# Designing a nanobody against a mite chromo domain protein

The target is a chromo domain-containing protein from Gamasina, a group of mites, and the sequence used may be just one domain of it. The site in question is built around short strands, with neighboring loops and a helical stretch alongside.

Target sequence: MVSAEEKKDELRSDGEKKEKKARGFERGLEAEKILGATDAAGELMFLMKWKDSSDADVVPAKVANVKCPQVVIKYYEERLVWDSSTCGKDKK

Starting nanobody: QVQLQESGGGLVQAGGSLRLSCTTSGLTFRIVFMSWFRQAPGEEREFVGAIDLFGGRTDYADSVKGRFTISRDNAKNTFYLQMNSLKTEDTAVYYCAALVYDPGYGGDFDHYWGQGTQVTVSS

Predicted starting complex, target first:
């Protein structure tokens, strides 16, 4: 049972937080699209936009690859860069 | 523990340019992404673009790609949104957001949001 004061010190509260808040796929929402990717935490992570939510949060790519593979595939397809002449067919 | 403040909004004519700033302070080393979002009255908040703070990769919404550019100035702890070729549909309150990694509580991520800056594009 969380105390009435836990809300007041949310940022630096004790390490015994219980069920603080769901994040990522724990929110039970359907993934809509990936907004970006980072490896800042030592592994590939995606910034995920969720359907029916105006918020986004980050999930590990390894989890997203399993839970929403079509969303991940679409993200990579949109960023596919051909190493031979896609850019070199040029307009200059 | 991370504070964000947007600035640089205002009134601008269609076709014009404007540069927004987002100054960060506090425990900025925990920030993983910096993002820009916008919200027009009566609409849901819309993603505009993001930058990965370690790899420097940027991603943009299709509606702004080619017109908007995110950049940063590490010496000033400031991120910029350069908006060119502005259209009336770009009128919105623009928010910067930081996605912060919190290792002390199960390794979760939280968003911090600025207060927003109004951009109004007139025809």
């Amino acid at each position: 049972m969380v105390s009435a004061e836990e809300k007041k010190d949310e940022l630096r509260s004790d390490g015994e937080k219980k069920e603080k808040k769901a994040r990522g796929f724990e929110r039970g929402l359907e993934a809509e699209k990936i907004l970006g990717a980072t490896d800042a935490a030592g592994e590939l992570m995606f910034l995920m936009k969720w359907k029916d939510s105006s918020d986004a949060d980050v999930v590990p790519a390894k989890v997203a690859n399993v839970k929403c593979p079509q969303v991940v595939i679409k993200y990579y397809e949109e960023r596919l860069v051909w190493d031979s002449s896609t850019c070199g067919k040029d307009k200059k | 523990q991370v504070q964000l403040q947007e600035s640089g909004g205002g009134l601008v004519q269609a076709g014009g340019s404007l540069r927004l700033s987002c100054t960060t302070s506090g425990l900025t080393f925990r920030i993983v992404f910096m993002s820009w979002f916008r919200q027009a009255p009566g609409e849901e908040r819309e993603f505009v673009g993001a930058i990965d703070l370690f790899g420097g990769r940027t991603d943009y919404a299709d509606s702004v790609k080619g017109r908007f550019t995110i950049s940063r100035d590490n010496a000033k702890n400031t991120f910029y949104l350069q908006m060119n070729s502005l259209k009336t549909e770009d009128t919105a309150v623009y928010y910067c957001a930081a996605l912060v990694y919190d290792p002390g509580y199960g390794g979760d991520f939280d968003h911090y949001w600025g207060q927003g800056t109004q951009v109004t594009v007139s025809s």

Residues are numbered sequentially along each chain, without an antibody numbering scheme. All structures here are computed, and every verdict on binding is a prediction drawn from scoring a modelled interface. Each design is built on the best one so far, the baseline, and compared with it.

## Design 1: R30S, F33S, F109Y

Combining R30S and F33S in CDR1 with F109Y in CDR3 is computed to be unfavorable. The swaps shrink two large side chains to serine and add a hydroxyl to an aromatic ring. Neither this design nor the starting nanobody docks reliably, so contacts cannot explain the result.

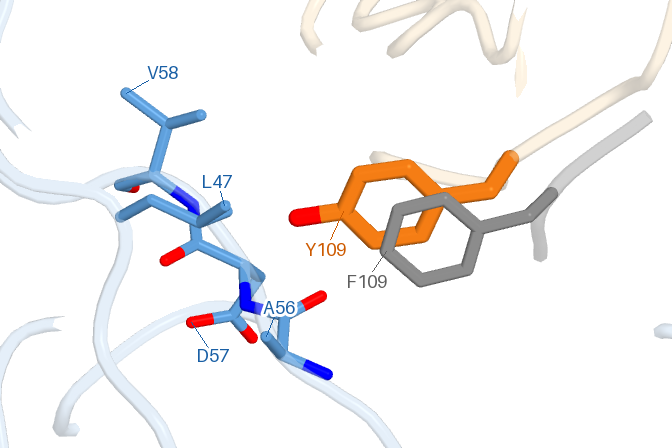
F109Y near target Leu47, Ala56, Asp57 and Val58, with the old binder laid onto the new pose, the old side chain gray, the new one orange and target residues blue. Dashes in these pictures mark polar contacts in a single prediction; the text follows the consensus of the predictions, so the two can differ.

## Design 2: F33N

With F33N alone, predicted affinity falls. There is still no trustworthy pose, but a penalty for replacing a ring with a small polar amide suggests that this CDR1 position prefers hydrophobic bulk.

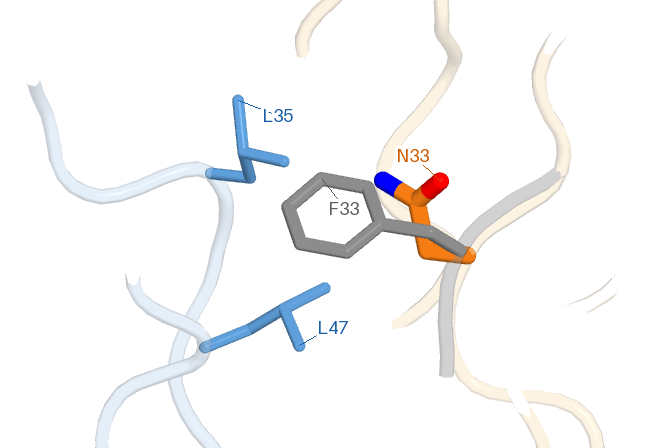
F33N beside target Leu35 and Leu47, with the old binder superimposed on the new pose.

## Design 3: D52N

The CDR2 swap D52N leaves predicted affinity about where it was. Asparagine keeps the shape of aspartate without the charge. With docking uncertain for both versions, that says little about the position, and the starting sequence remains the baseline.

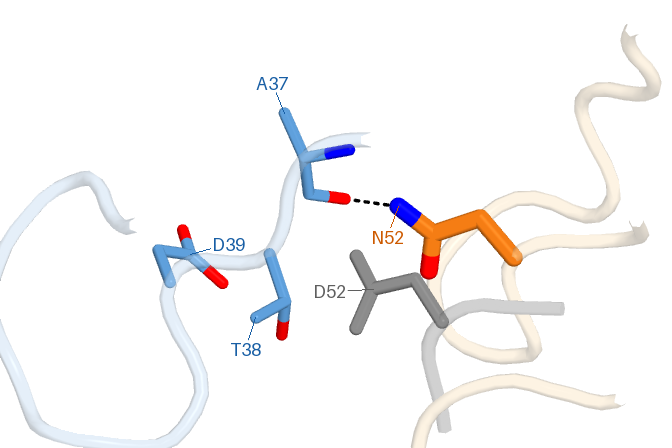
D52N with target Ala37, Thr38 and Asp39.

## Design 4: H111W

H111W in CDR3 is predicted to bind more tightly. The nanobody now has a credible pose, in which its Trp111 rests against target Leu47 and hydrogen bonds to the backbone of target Ala56.

Tryptophan offers more nonpolar surface than histidine while still carrying an NH donor. That probably suits a spot where a greasy side chain lies near an available backbone carbonyl. H111W is carried forward.

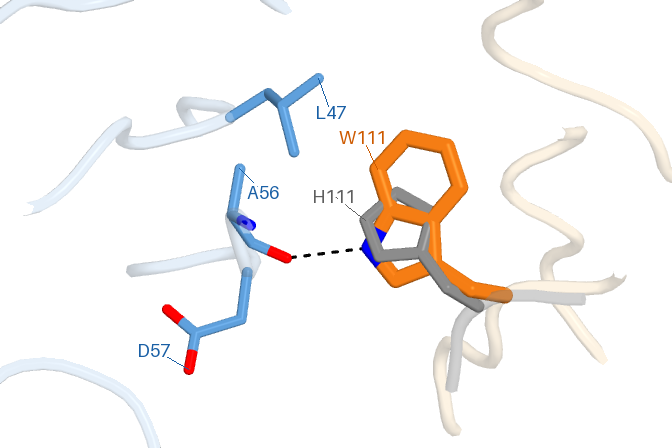
H111W next to target Leu47, Ala56 and Asp57.

## Design 5: V32A

When V32A is made in CDR1, the modelled interface deteriorates. The binder's Val32 only grazes target Thr38 and Ala40, whereas Ala32 sits against Thr38 but no longer reaches Ala40. Losing that reach may be the cost, though these small contact changes do not clearly account for it. Valine stays.

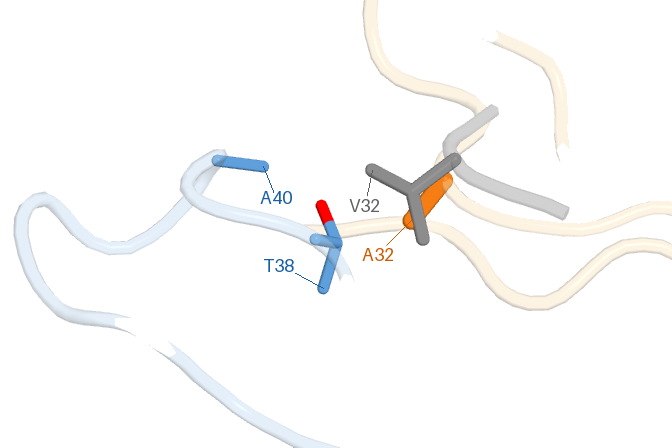
V32A alongside target Thr38 and Ala40.

## Design 6: L99F, D108L, F109Y

The CDR3 set L99F, D108L and F109Y is inferior by the score. Binder Phe99 keeps leucine's contact with target Val58 and adds Leu47 and Asp57. However, binder Leu108 finds no stable partner, where aspartate formed salt bridges with target Lys18 and Arg23. Binder Tyr109 keeps target Val58 but trades Thr38 and Ala41 for Met45.

The pose also moves, separating binder Asp59 from target Lys33 and binder Tyr101 from target Ala40. Lost charge pairs may outweigh the added packing, but no single swap can be blamed.

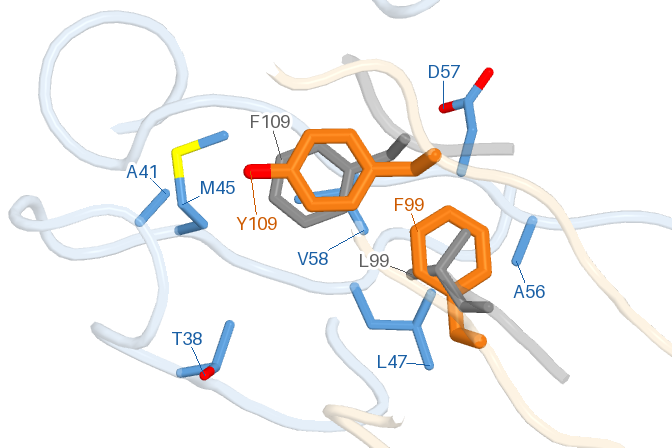
F109Y and L99F among target Thr38, Ala41, Met45, Leu47, Asp57 and Val58.

## Design 7: D59H, L99W, D108A

Predicted affinity falls with D59H in CDR2 plus L99W and D108A in CDR3. In the baseline, binder Asp59 pairs with target Lys33 and Arg79, Asp108 pairs with target Lys18 and Arg23, and Leu99 leans on target Val58. The variant can no longer be placed with confidence. Removing two acids that face basic residues is a plausible cause, although the bulky tryptophan could also contribute.

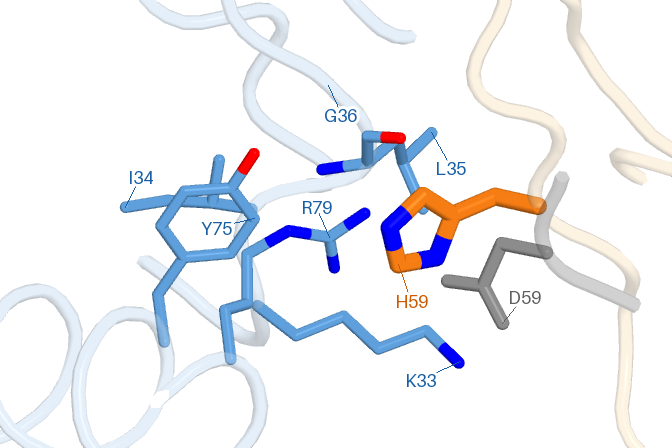
D59H with target Lys33, Leu35, Gly36, Tyr75 and Arg79.

## Design 8: D110N

D110N in CDR3 is computed to be roughly neutral. Binder Asp110 just brushes target Lys18, and asparagine makes no lasting contact, so there seems to be little to lose in this pose. Binder Leu99 also comes away from target Val58 without an evident penalty. The swap is not kept.

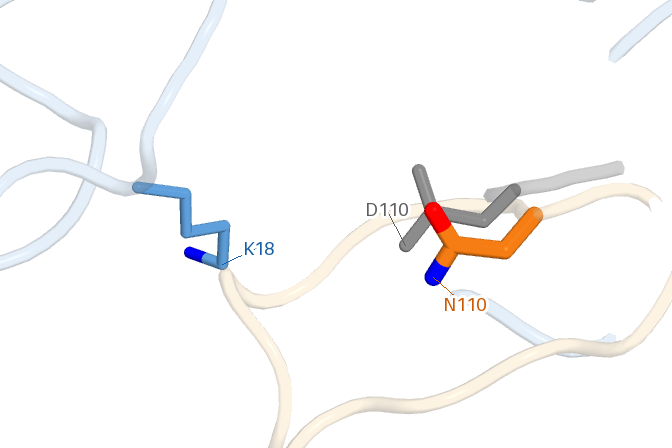
D110N and target Lys18.

## Design 9: F33L

The CDR1 variant F33L is predicted to bind much more weakly. Binder Phe33 lies across target Gly36, Ala37, Thr38 and Leu47, and with leucine the model finds no dependable pose. Glycine and alanine leave a shallow surface that a flat ring can cover well. On this baseline, the smaller, branched leucine apparently cannot anchor the nanobody there.

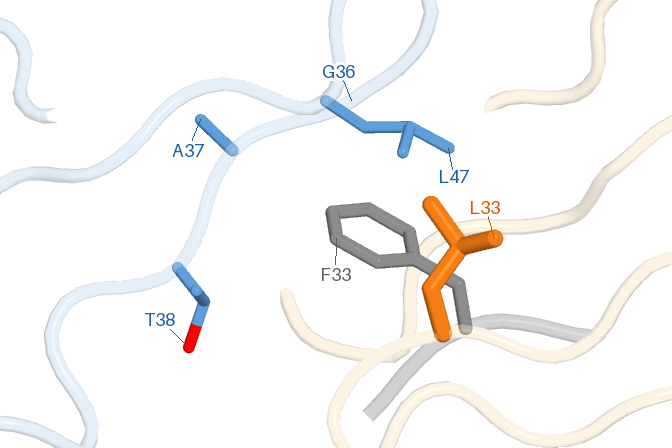
F33L against target Gly36, Ala37, Thr38 and Leu47.

## Design 10: F33L, F54K, G55R

With F33L joined by F54K and G55R in CDR2, the modelled interface improves. Binder Leu33 only skims target Ala37 and Leu47, far less coverage than the ring gave. Binder Phe54 merely touched target Asp39, while Lys54 forms a salt bridge to it and also meets Ala40. Binder Arg55 pairs with the same aspartate, where glycine had no steady contact.

The nanobody settles differently. Its Asp52 now contacts and hydrogen bonds to target Thr38, and its Val32 sits against target Ala40. In exchange, binder Asp59, Tyr101 and Phe109 lose target Lys33, Ala40 and Thr38, respectively.

Since F33L alone is strongly unfavorable on the same baseline, the CDR2 pair earns joint credit, probably for putting positive charge around an acidic loop residue. All three swaps enter the baseline.

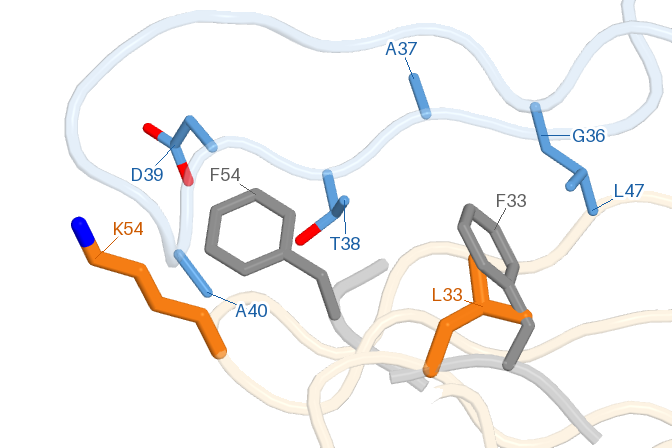
F33L and F54K with target Gly36 through Asp39, Ala40 and Leu47.

## Design 11: R57P, D59G, Y101F

Together, R57P and D59G in CDR2 and Y101F in CDR3 are computed to be strongly unfavorable. Proline removes the like-charge approach of binder Arg57 to target Arg79 but makes no stable contact itself. Binder Phe101 meets target Ala41 just as tyrosine did.

The largest visible loss is binder Asp59, which nestled against target Leu35, Gly36 and Tyr75, hydrogen bonded to Tyr75 and formed a salt bridge with Arg79. Glycine hardly reaches Leu35 and Arg79. The pose moves too, and binder Lys54 loses its packing against target Asp39 and Ala40. D59G is a natural suspect, but proline could also distort the backbone.

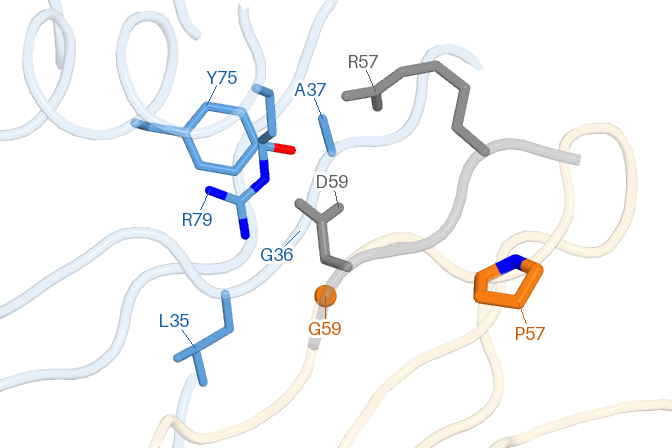
D59G and R57P near target Leu35, Gly36, Ala37, Tyr75 and Arg79.

## Design 12: L99N, D108E, F109W

L99N, D108E and F109W in CDR3 come out about level with the baseline by the score. Binder Asn99 still touches target Val58, and Trp109 covers target Ala41, Met45 and Val58 as phenylalanine did. Binder Glu108 reduces the salt bridge with target Arg23 to a glancing contact, while binder Leu33 gains packing on target Leu47. Small gains and losses may cancel, and none of the swaps is kept.

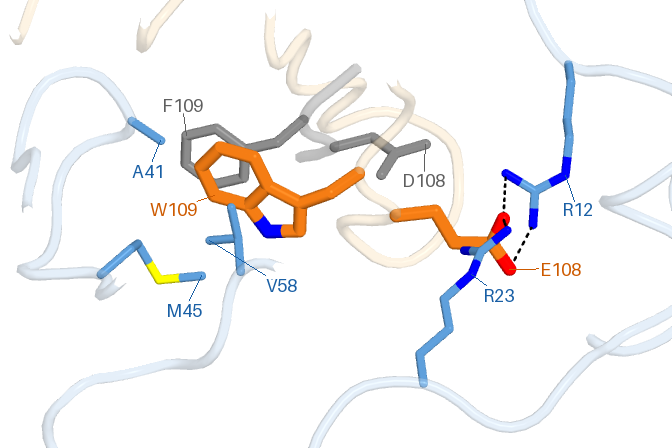
F109W and D108E with target Arg12, Arg23, Ala41, Met45 and Val58.

## Design 13: R57F

After R57F in CDR2, predicted affinity falls sharply. Locally the swap looks attractive, since a positive charge near target Arg79 becomes a ring that lies against it. As the pose changes, binder Leu33 also gains target Leu47, and binder Asp59 and the Tyr60 backbone engage target Lys33.

But binder Asp52 loses its hydrogen bond and packing with target Thr38, and binder Val32 leaves target Ala40. The likely lesson is that holding this stretch matters more than relieving one apparent repulsion. Arginine stays.

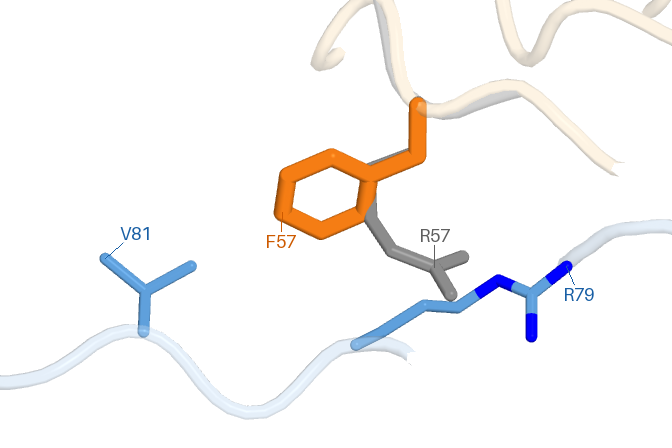
R57F by target Arg79 and Val81, with the old binder overlaid on the new pose.

## Design 14: F109I

F109I in CDR3 is superior by the score. Binder Phe109 contacted target Ala41, Met45 and Val58. Isoleucine keeps only Val58 of these, but its backbone hydrogen bonds to target Arg23, and binder Val32 now reaches target Ala41.

Because the new bond uses the main chain, the benefit is probably indirect, with a more compact side chain letting the loops settle closer. F109I joins the baseline.

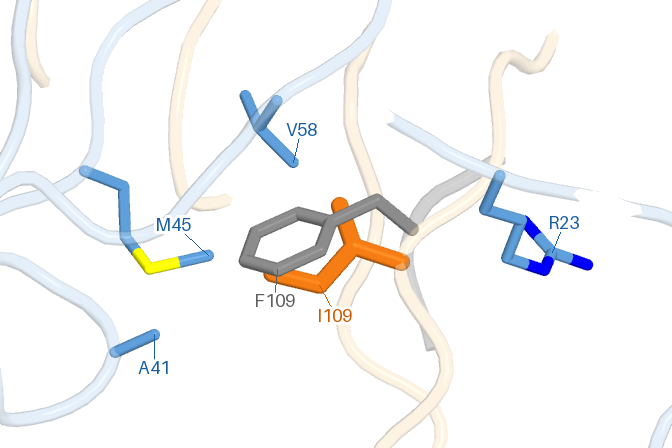
F109I among target Arg23, Ala41, Met45 and Val58.

## Design 15: V32A

On the current baseline, V32A is computed to be highly unfavorable. Binder Ala32 preserves the backbone hydrogen bond to target Thr38 but loses valine's packing against Ala40 and Ala41. Binder Asp59 also stops packing against target Tyr75, and new contacts from binder Leu99 to target Val58 and Tyr101 to target Ala40 do not compensate. The penalty exceeds that in design 5, plausibly because valine now has more packing to lose.

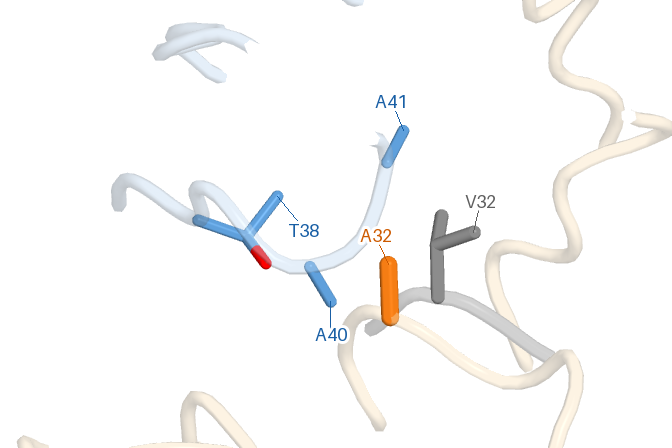
V32A facing target Thr38, Ala40 and Ala41.

## Design 16: L33G

With L33G in CDR1, the nanobody is predicted to bind far more weakly. Its Leu33 rested on target Thr38, and the glycine variant has no reliable docked position. Deleting the side chain probably leaves a gap and loosens the loop, consistent with the earlier penalties for shrinking this residue.

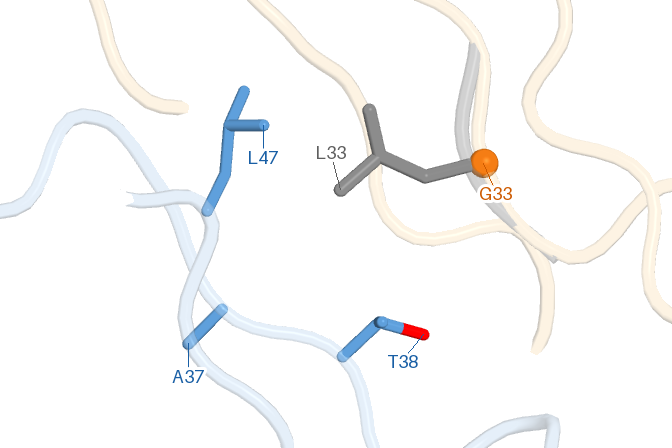
L33G near target Ala37, Thr38 and Leu47, with the variant laid onto the earlier design's pose.

## What this target wants from a binder

The best overall is design 14, which carries F33L, F54K, G55R, F109I and H111W. It is predicted to bind far more tightly than the start, with moderate confidence in the modelled interface.

Final sequence: QVQLQESGGGLVQAGGSLRLSCTTSGLTFRIVLMSWFRQAPGEEREFVGAIDLKRGRTDYADSVKGRFTISRDNAKNTFYLQMNSLKTEDTAVYYCAALVYDPGYGGDIDWYWGQGTQVTVSS

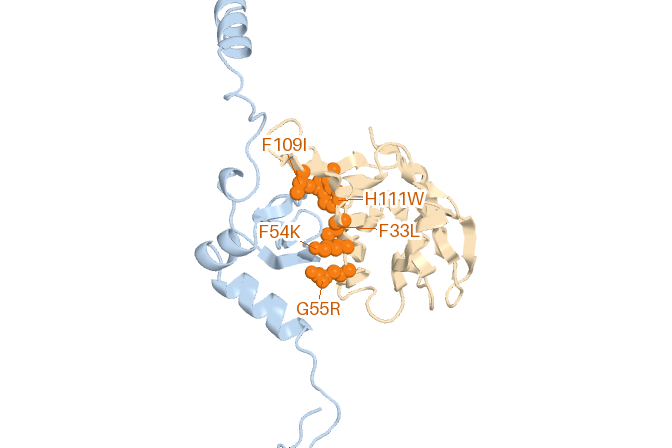
The final complex, with the target pale blue, the binder pale orange and the side chains that differ from the start as orange spheres.

The predictions favor a close hold on target Thr38 through Ala41. On the binder, that means valine at 32 against the two alanines, a sizeable hydrophobic residue at 33, Asp52 hydrogen bonding to the threonine, and positive side chains at 54 and 55 around target Asp39. Leucine serves at 33 only alongside that basic pair in the designs tried.

Toward the target's helix, the best model has binder Asp59 engaging target Tyr75 and Arg79, with binder Arg57 also hydrogen bonding to Tyr75. In CDR3, the predictions prefer tryptophan at 111 for target Leu47 and the Ala56 backbone, and a compact isoleucine at 109 for target Val58. Binder Asp110 ends up paired with target Arg23. The framework contributes as well, with Arg45 forming a salt bridge to target Asp55 and Phe47 resting on target Leu35.

The predictions argue against trimming binder positions 32 and 33, putting phenylalanine at 57, and combinations that strip the acids from 59 or 108. They also favor judging each swap in its current context, since a change that looks helpful locally can move the whole nanobody and cost contacts elsewhere.